# Changes to a minibinder against threonylcarbamoyl-AMP synthase

The target is threonylcarbamoyl-AMP synthase from Gammaproteobacteria.

Target sequence: MLQAWHLERVARVIVAGGIIAYPTEAVFGLGCDPFNYRAVSRLLMLKRRSAKKGLIVIAATLPAIERLVCFPNAARRAEINRTWPGPVTWVMPARSSVPPWLTGDRRYLAVRVTGHPIAAALCQRVGVLVSTSANPAGCGPARDPARVRAYFNGAIDYFVSGRIGDEACVSEIRDGVSGRVLRPRHGRSTTDGCSGGA

Starting binder sequence: GIQEVLEFIEKGRENLADFIQTLAFRLADKEELKKQIKKNKEAGDKKEYDSYSKALKKLKKEIKEMIENFQNYTKRFLKKLKKLIKKALQ

Backbone model:
Amino acid sequence: MLQAWHLERVARVIVAGGIIAYPTEAVFGLGCDPFNYRAVSRLLMLKRRSAKKGLIVIAATLPAIERLVCFPNAARRAEINRTWPGPVTWVMPARSSVPPWLTGDRRYLAVRVTGHPIAAALCQRVGVLVSTSANPAGCGPARDPARVRAYFNGAIDYFVSGRIGDEACVSEIRDGVSGRVLRPRHGRSTTDGCSGGA
Amino acid sequence: GIQEVLEFIEKGRENLADFIQTLAFRLADKEELKKQIKKNKEAGDKKEYDSYSKALKKLKKEIKEMIENFQNYTKRFLKKLKKLIKKALQ
């Protein structure tokens, strides 16, 4: 569990538009303020990732997610809520307040309520975070801090201490309207490149 | 009161534990970076060697700043604790 002095320092980095590296359930992730265009743009450059693909946003609570997306109906909302906190990311229609740099071309947003204690504590302090695997496009997931530090050559503004969680697989991605699996879960031991999400 | 002092001490204990754990992680990171630098130097992989070397340099600076920041925090913590104890004993 991160302590208040540490969380305050991380929050100040995020508010200033910084990029953090932090442990998630399966892999190390990169995060930033999703509403800061310069921060998101810099994160995409580090990842060598197209803005058209959109980004995952994580939160600590369902209400924080509801401020960003529309649930299609009560039954689907209940189904989604049963997967959270947990390793399932749902793609849902974005509310008009969500910037286009998060949704890409389709106006859908990938969201998740994280179960990782460190990630959740960060989200409780700052609201919501961009969450993506801490590796450039075409590279394997980072499972240790040295790999993250080497991938990004000191471009990370703050490295949050901690261990990755016990999840064997990175998060599954599902379509929140249809329920269809868009990305099945991958094991932490796989080297399938950048398909591992935070 | 006495309850305020006890709560403040508990906060300090938690912050010290977090600092020790974070420092341990940073020192382990440092050792792993040194290992990777050696490995990639021996393999002749200049790009990886340079990447790990740059990461090590930044991590050493981070560790130094972290220690200095915690030393300053500790001084402020002890000053406030002393004030709280005096108030509770009145």

All structures and binding outcomes described here are computed predictions, not measurements.

(1) The first mutant changes F to A at position 25, in the binder's first helix, where the phenyl ring rests against target R163. The change is predicted to boost binding, and this mutant becomes the current lead. A25 only grazes target S161. Binder Y52 gains packing against target R147, while binder T22 loses its hydrogen bond to S161. Removing the bulky ring may let the helices settle more comfortably.

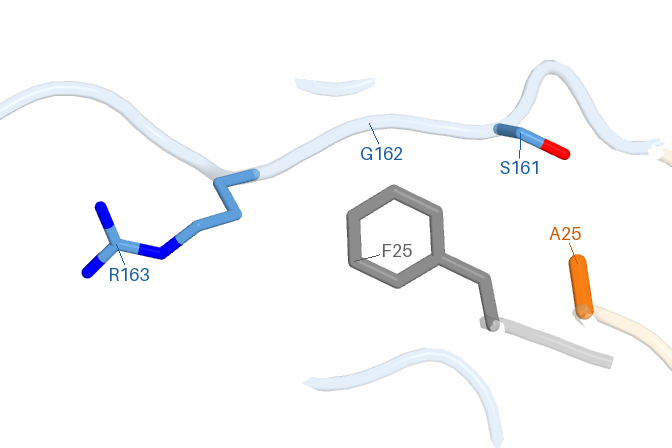
F to A at position 25 near target S161, G162 and R163, with the old side chain gray, the new one orange and target residues blue. Dashes in these pictures mark polar contacts in a single prediction; the text follows the consensus of the predictions, so the two can differ.

(2) Next comes Y to F at position 73, a second-helix site with no lasting target contact. Predicted binding is about the same, so the change is dropped. F73 also makes no stable contact, which may explain why losing the hydroxyl matters little. Elsewhere, binder N15 gains a hydrogen bond to target W5, and binder D18 a salt bridge to target R9, without evident benefit.

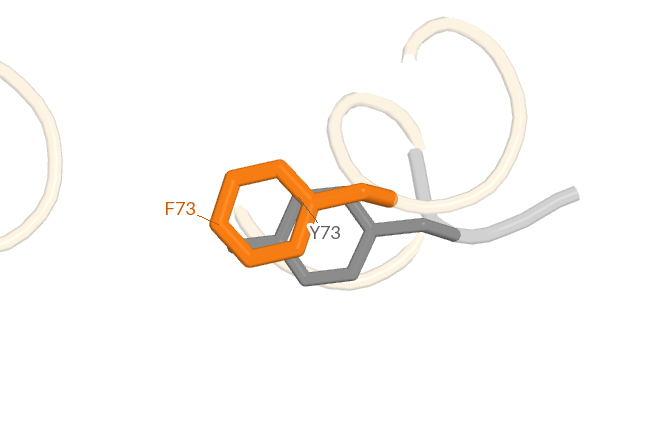
Y to F at position 73, with no target residue near enough to draw.

(3) This mutant combines N to I at position 15 with D to V at position 29. Binder N15 brushes target W5, while binder D29 lies against target P145 and forms a salt bridge with R149. The pair is predicted to diminish binding greatly, and the current lead stays. No reliable bound arrangement emerges. Replacing two polar groups with hydrocarbon may be costly, but their effects cannot be separated.

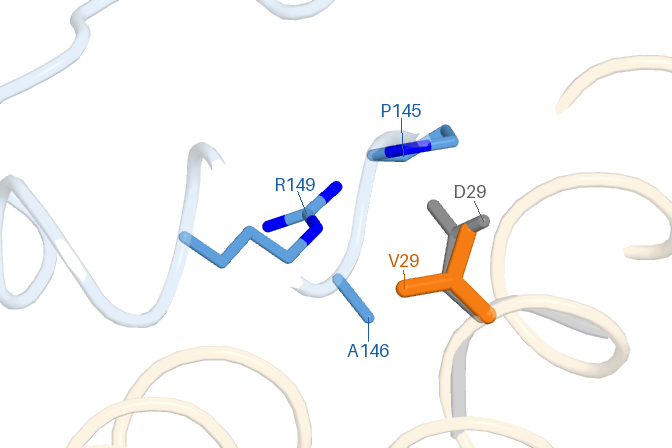
D to V at position 29, overlaid on the earlier pose beside target P145, A146 and R149.

(4) The changes are E to L at position 14 and Y to W at position 52. Binder E14 has no consistent partner, whereas Y52 sits against target A146, R147 and A150 and hydrogen-bonds to R147. Predicted binding diminishes, and both are discarded. L14 skims target Q3. W52 keeps the packing but lacks the hydrogen bond, suggesting that the tyrosine hydroxyl is useful.

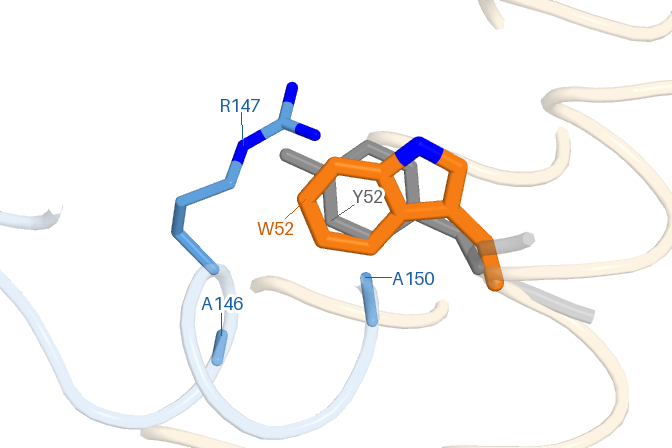
Y to W at position 52, with target A146, R147 and A150.

(5) Here T to R at position 22 accompanies D to E at position 29. Binder T22 lightly contacts target H6, and binder D29 meets target P145 and pairs with R149. Together the changes are predicted to diminish binding sharply, so neither is kept. The binder cannot be placed with confidence. Both side chains grow longer, so crowding is one possible cause.

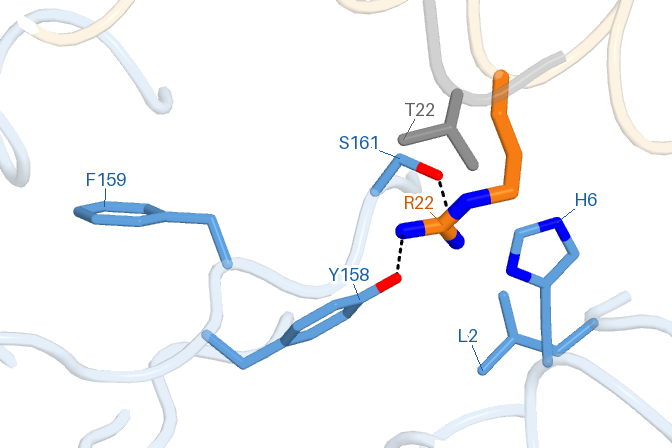
T to R at position 22, among target L2, H6, Y158, F159 and S161.

(6) Two binder aspartates change: D to I at position 18 and D to L at position 29. The first leans on target W5, and the second engages target P145 and R149. Modelled binding is greatly diminished, leaving the current lead in place. There is no trustworthy pose to inspect, though losing two negative charges plausibly suits this arginine-rich surface poorly.

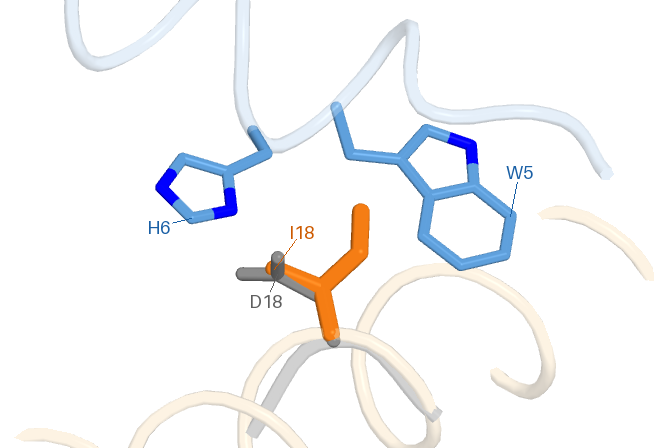
D to I at position 18, superimposed on the earlier pose with target W5 and H6.

(7) This mutant carries R to W at position 26 and S to E at position 51. Binder R26 hydrogen-bonds to the backbone of target F159 but lies near the like-charged R149, and binder S51 grazes target A150. The combination is predicted to diminish binding and is set aside. W26 rests on target Y158, and E51 forms a salt bridge with target R147. Although other contacts appear at target W5 and G154, the lost F159 bond and binder Y52's lost packing on R147 may outweigh them.

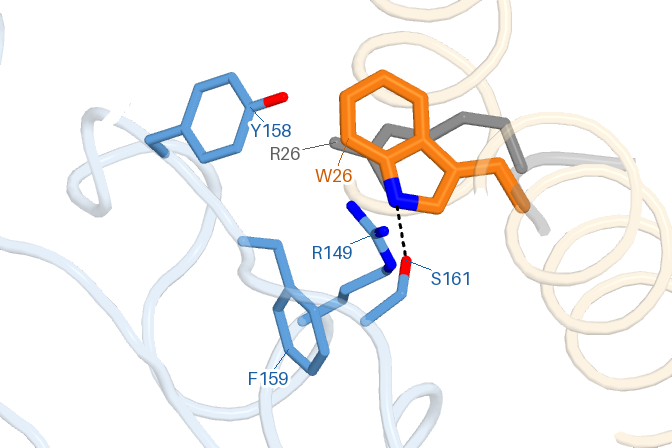
R to W at position 26, with target R149, Y158, F159 and S161.

(8) In the second helix, Y to F at position 52 joins E to P at position 62. Binder Y52 covers target A146, R147 and A150, hydrogen-bonding to R147, while binder E62 pairs with target R149. Binding is predicted to diminish severely, and the current lead holds. No dependable complex is obtained. Proline removes a charge and may distort the helix, and the missing tyrosine hydroxyl could also contribute.

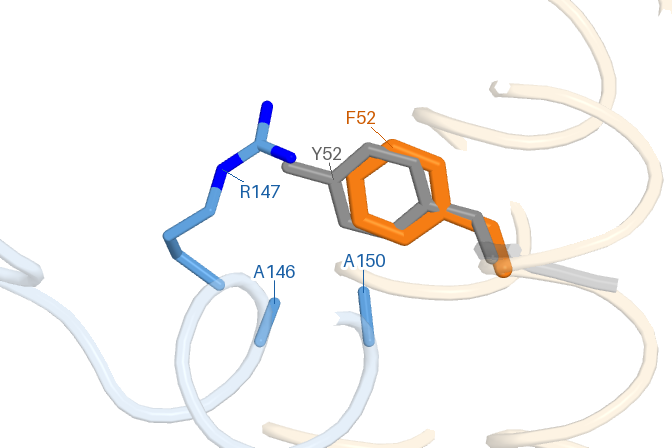
Y to F at position 52, beside target A146, R147 and A150.

(9) The next changes are E to W at position 32 and L to D at position 33, binder neighbours that both touch target A146. They are predicted to diminish binding greatly and are not retained. The new pose is too uncertain to read. A large indole might fit poorly here, and aspartate would shed water to approach an alanine that cannot balance its charge.

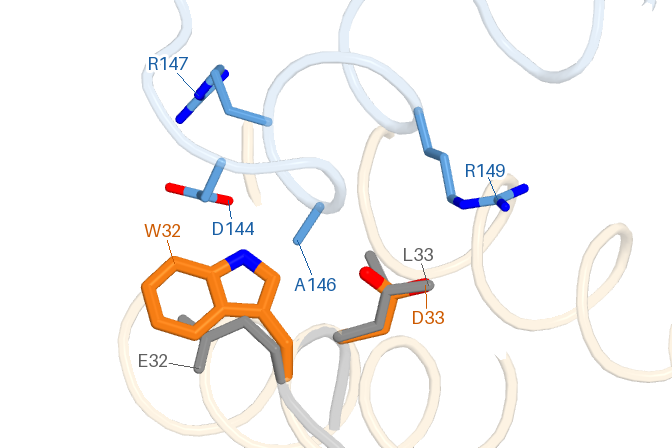
E to W at position 32 and L to D at position 33, overlaid on the earlier pose near target D144, A146, R147 and R149.

(10) R to E at position 26 is paired with D to V at position 29. Binder R26 bonds to the target F159 backbone near R149, while binder D29 touches target P145 and bridges to R149. The prediction is diminished binding, so the current lead remains. E26 takes over the R149 salt bridge and hydrogen-bonds to target S161, and V29 lies against target P145 and A146. The pose shifts, suggesting that the new charge pair comes at some cost to overall fit.

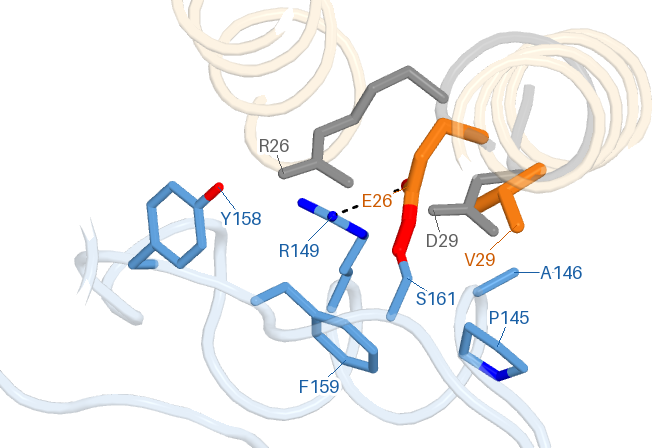
R to E at position 26 and D to V at position 29, with target P145, A146, R149, F159 and S161.

(11) The same sites now receive R to K at position 26 and D to T at position 29, replacing the residues that bond to target F159 and R149, respectively. Predicted binding hardly moves, and neither change is adopted. K26 remains near the positive R149 without the backbone bond, while T29 nestles against target P145 and A146. The salt bridge from position 29 therefore seems dispensable in at least this setting.

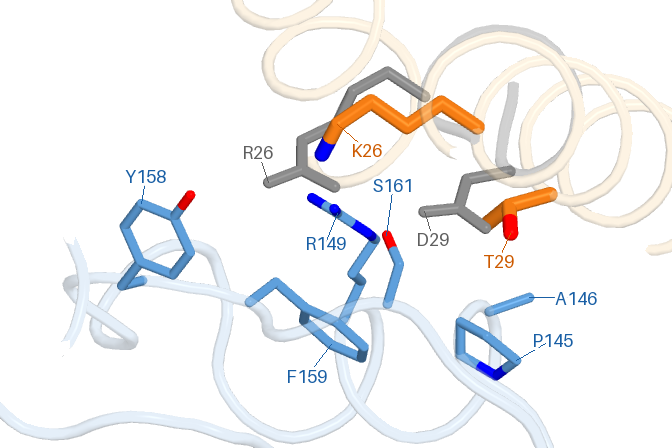
R to K at position 26 and D to T at position 29, with target P145, A146, R149 and F159.

(12) This mutant has E to Y at position 48 and E to Q at position 62. These binder glutamates form salt bridges with target R147 and R149, respectively. The replacements are predicted to diminish binding steeply and are dropped. No convincing pose results. Neutralizing both acids probably weakens attraction to the arginines, though the share of each is unknown.

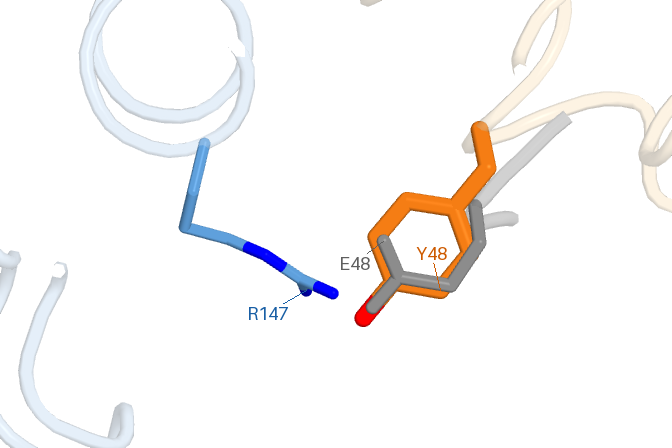
E to Y at position 48, next to target R147.

(13) E to L at position 14 comes with A to E at position 17. Neither original binder residue contacts the target consistently. Binding is predicted to stay essentially level, and the current lead is unchanged. L14 just reaches target W5, and E17 brushes target L2. Such glancing contacts probably bury too little surface to matter.

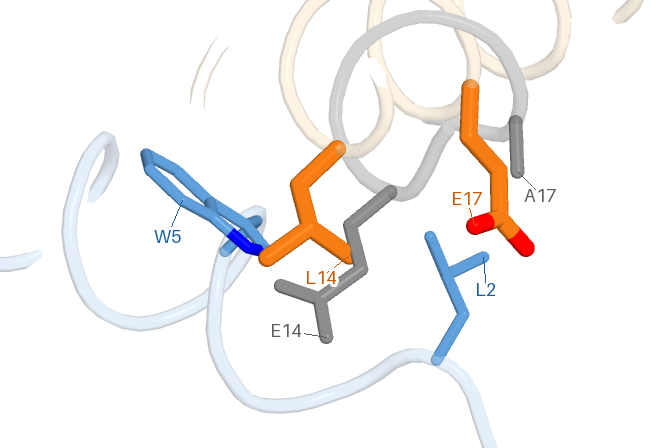
E to L at position 14 and A to E at position 17, near target L2 and W5.

(14) N to D at position 69 comes with Y to F at position 73. Again, neither original binder residue has a lasting target contact. The pair is predicted to boost binding greatly, making this the current lead. D69 forms salt bridges with target R9 and R12, and F73 packs against target A4, W5 and E8. Binder N15 gains hydrogen bonds to target A4 and W5, while binder D29 and Y52 lose some packing. Since F73 alone made little difference in mutant 2, the aspartate appears necessary, perhaps drawing the ring onto the target helix.

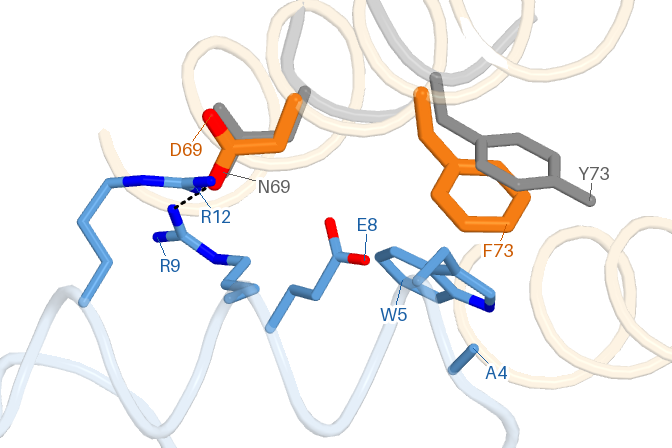
N to D at position 69 and Y to F at position 73, with the old binder overlaid on the new pose beside target A4, W5, E8, R9 and R12.

(15) The changes are E to L at position 14 and R to N at position 26. In the current lead, E14 touches target Q3, and R26 hydrogen-bonds to target Y158, S161 and the F159 backbone while lying near R149. Predicted binding gets a boost, and this mutant becomes the current lead. L14 keeps the Q3 contact, N26 hydrogen-bonds to target R149, and binder L59 now packs against that arginine. Exchanging repulsion for a compact polar partner may help, although neither change is tested alone.

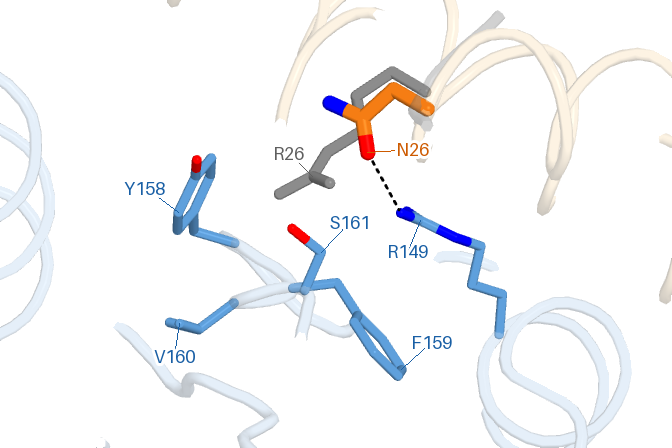
R to N at position 26, with target R149, Y158, F159, V160 and S161.

(16) L to I at position 33 is combined with E to D at position 65. Binder L33 rests on target A146, and binder E65 forms a salt bridge with target R9. Little difference in binding is predicted, so the current lead stands. I33 preserves the packing, the shorter D65 only grazes R9, and binder K58 gains contact with target D157. Binder D69 also pairs with R9, which may cushion the loss.

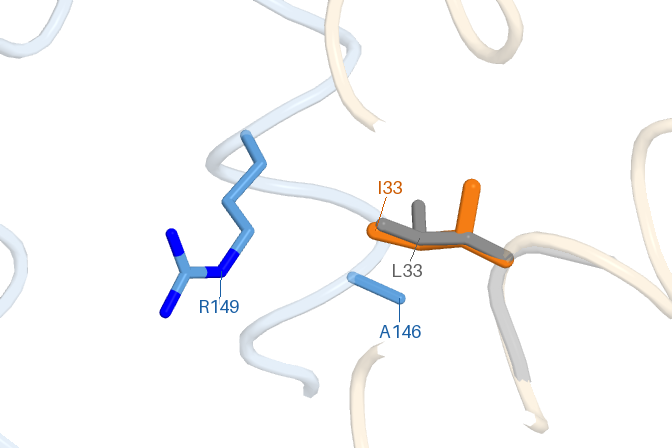
L to I at position 33, beside target A146 and R149.

(17) This mutant makes L to F at position 33 and E to Q at position 62. Binder L33 touches target A146, while binder E62 bridges to target R149, lies against Y158 and bonds to the F159 backbone. The changes are predicted to diminish binding greatly and are discarded. Q62 keeps those partners but offers R149 only a hydrogen bond, and F33 touches both A146 and R149. Binder N26 and D29 lose their bonds to R149, so lost charge, added bulk or both may disrupt the network around it.

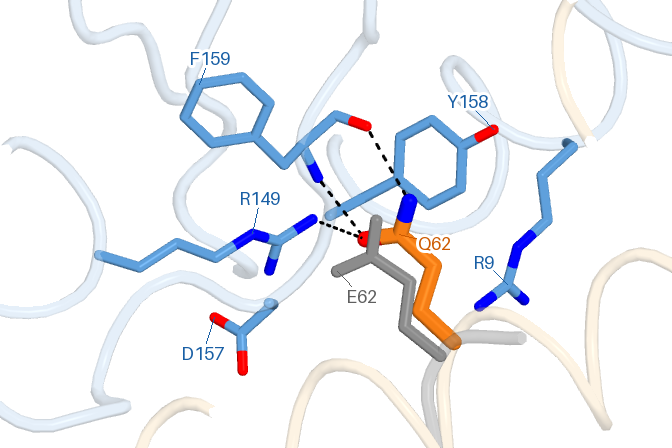
E to Q at position 62, with target R9, R149, D157, Y158 and F159.

The best design overall is mutant 15, which is predicted to bind far better than the start. It carries E to L at position 14, F to A at position 25, R to N at position 26, N to D at position 69 and Y to F at position 73.

Final sequence: GIQEVLEFIEKGRLNLADFIQTLAANLADKEELKKQIKKNKEAGDKKEYDSYSKALKKLKKEIKEMIEDFQNFTKRFLKKLKKLIKKALQ

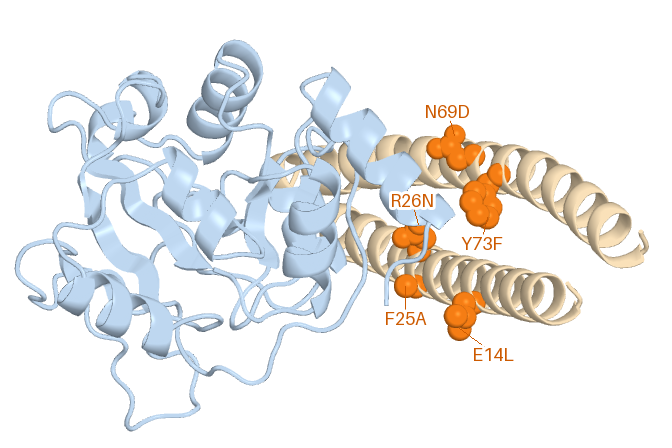
The final complex, with the target pale blue, the binder pale orange and side chains that differ from the start as orange spheres.

The predictions favor a binder that meets this target's arginines with well-placed acids. Binder D69 pairs with target R9 and R12, binder E48 with target R147, and binder D29 and E62 with target R149, supported by a compact, neutral asparagine at binder position 26. The acids are not equally important: every mutant lacking E62 fares far worse, though always with a second change, whereas threonine at 29 is tolerated alongside lysine at 26.

The favored design also covers two patches. Around target W5, binder F19, M66, F70 and F73 supply nonpolar surface, while binder N15 and D18 add hydrogen bonds. Near target A146 and A150, the predictions favor leucine or isoleucine at binder position 33 and tyrosine at 52. At binder position 25, small alanine is preferred to phenylalanine.

With the caution that paired changes blur the cause, the predictions argue against proline at binder position 62, removing two interface acids at once, arginine at 22, and aspartate or a bulky ring at 33. They also warn against judging a change by its new contacts alone, since a gained salt bridge can accompany weaker predicted binding when neighbouring contacts are lost or the pose shifts.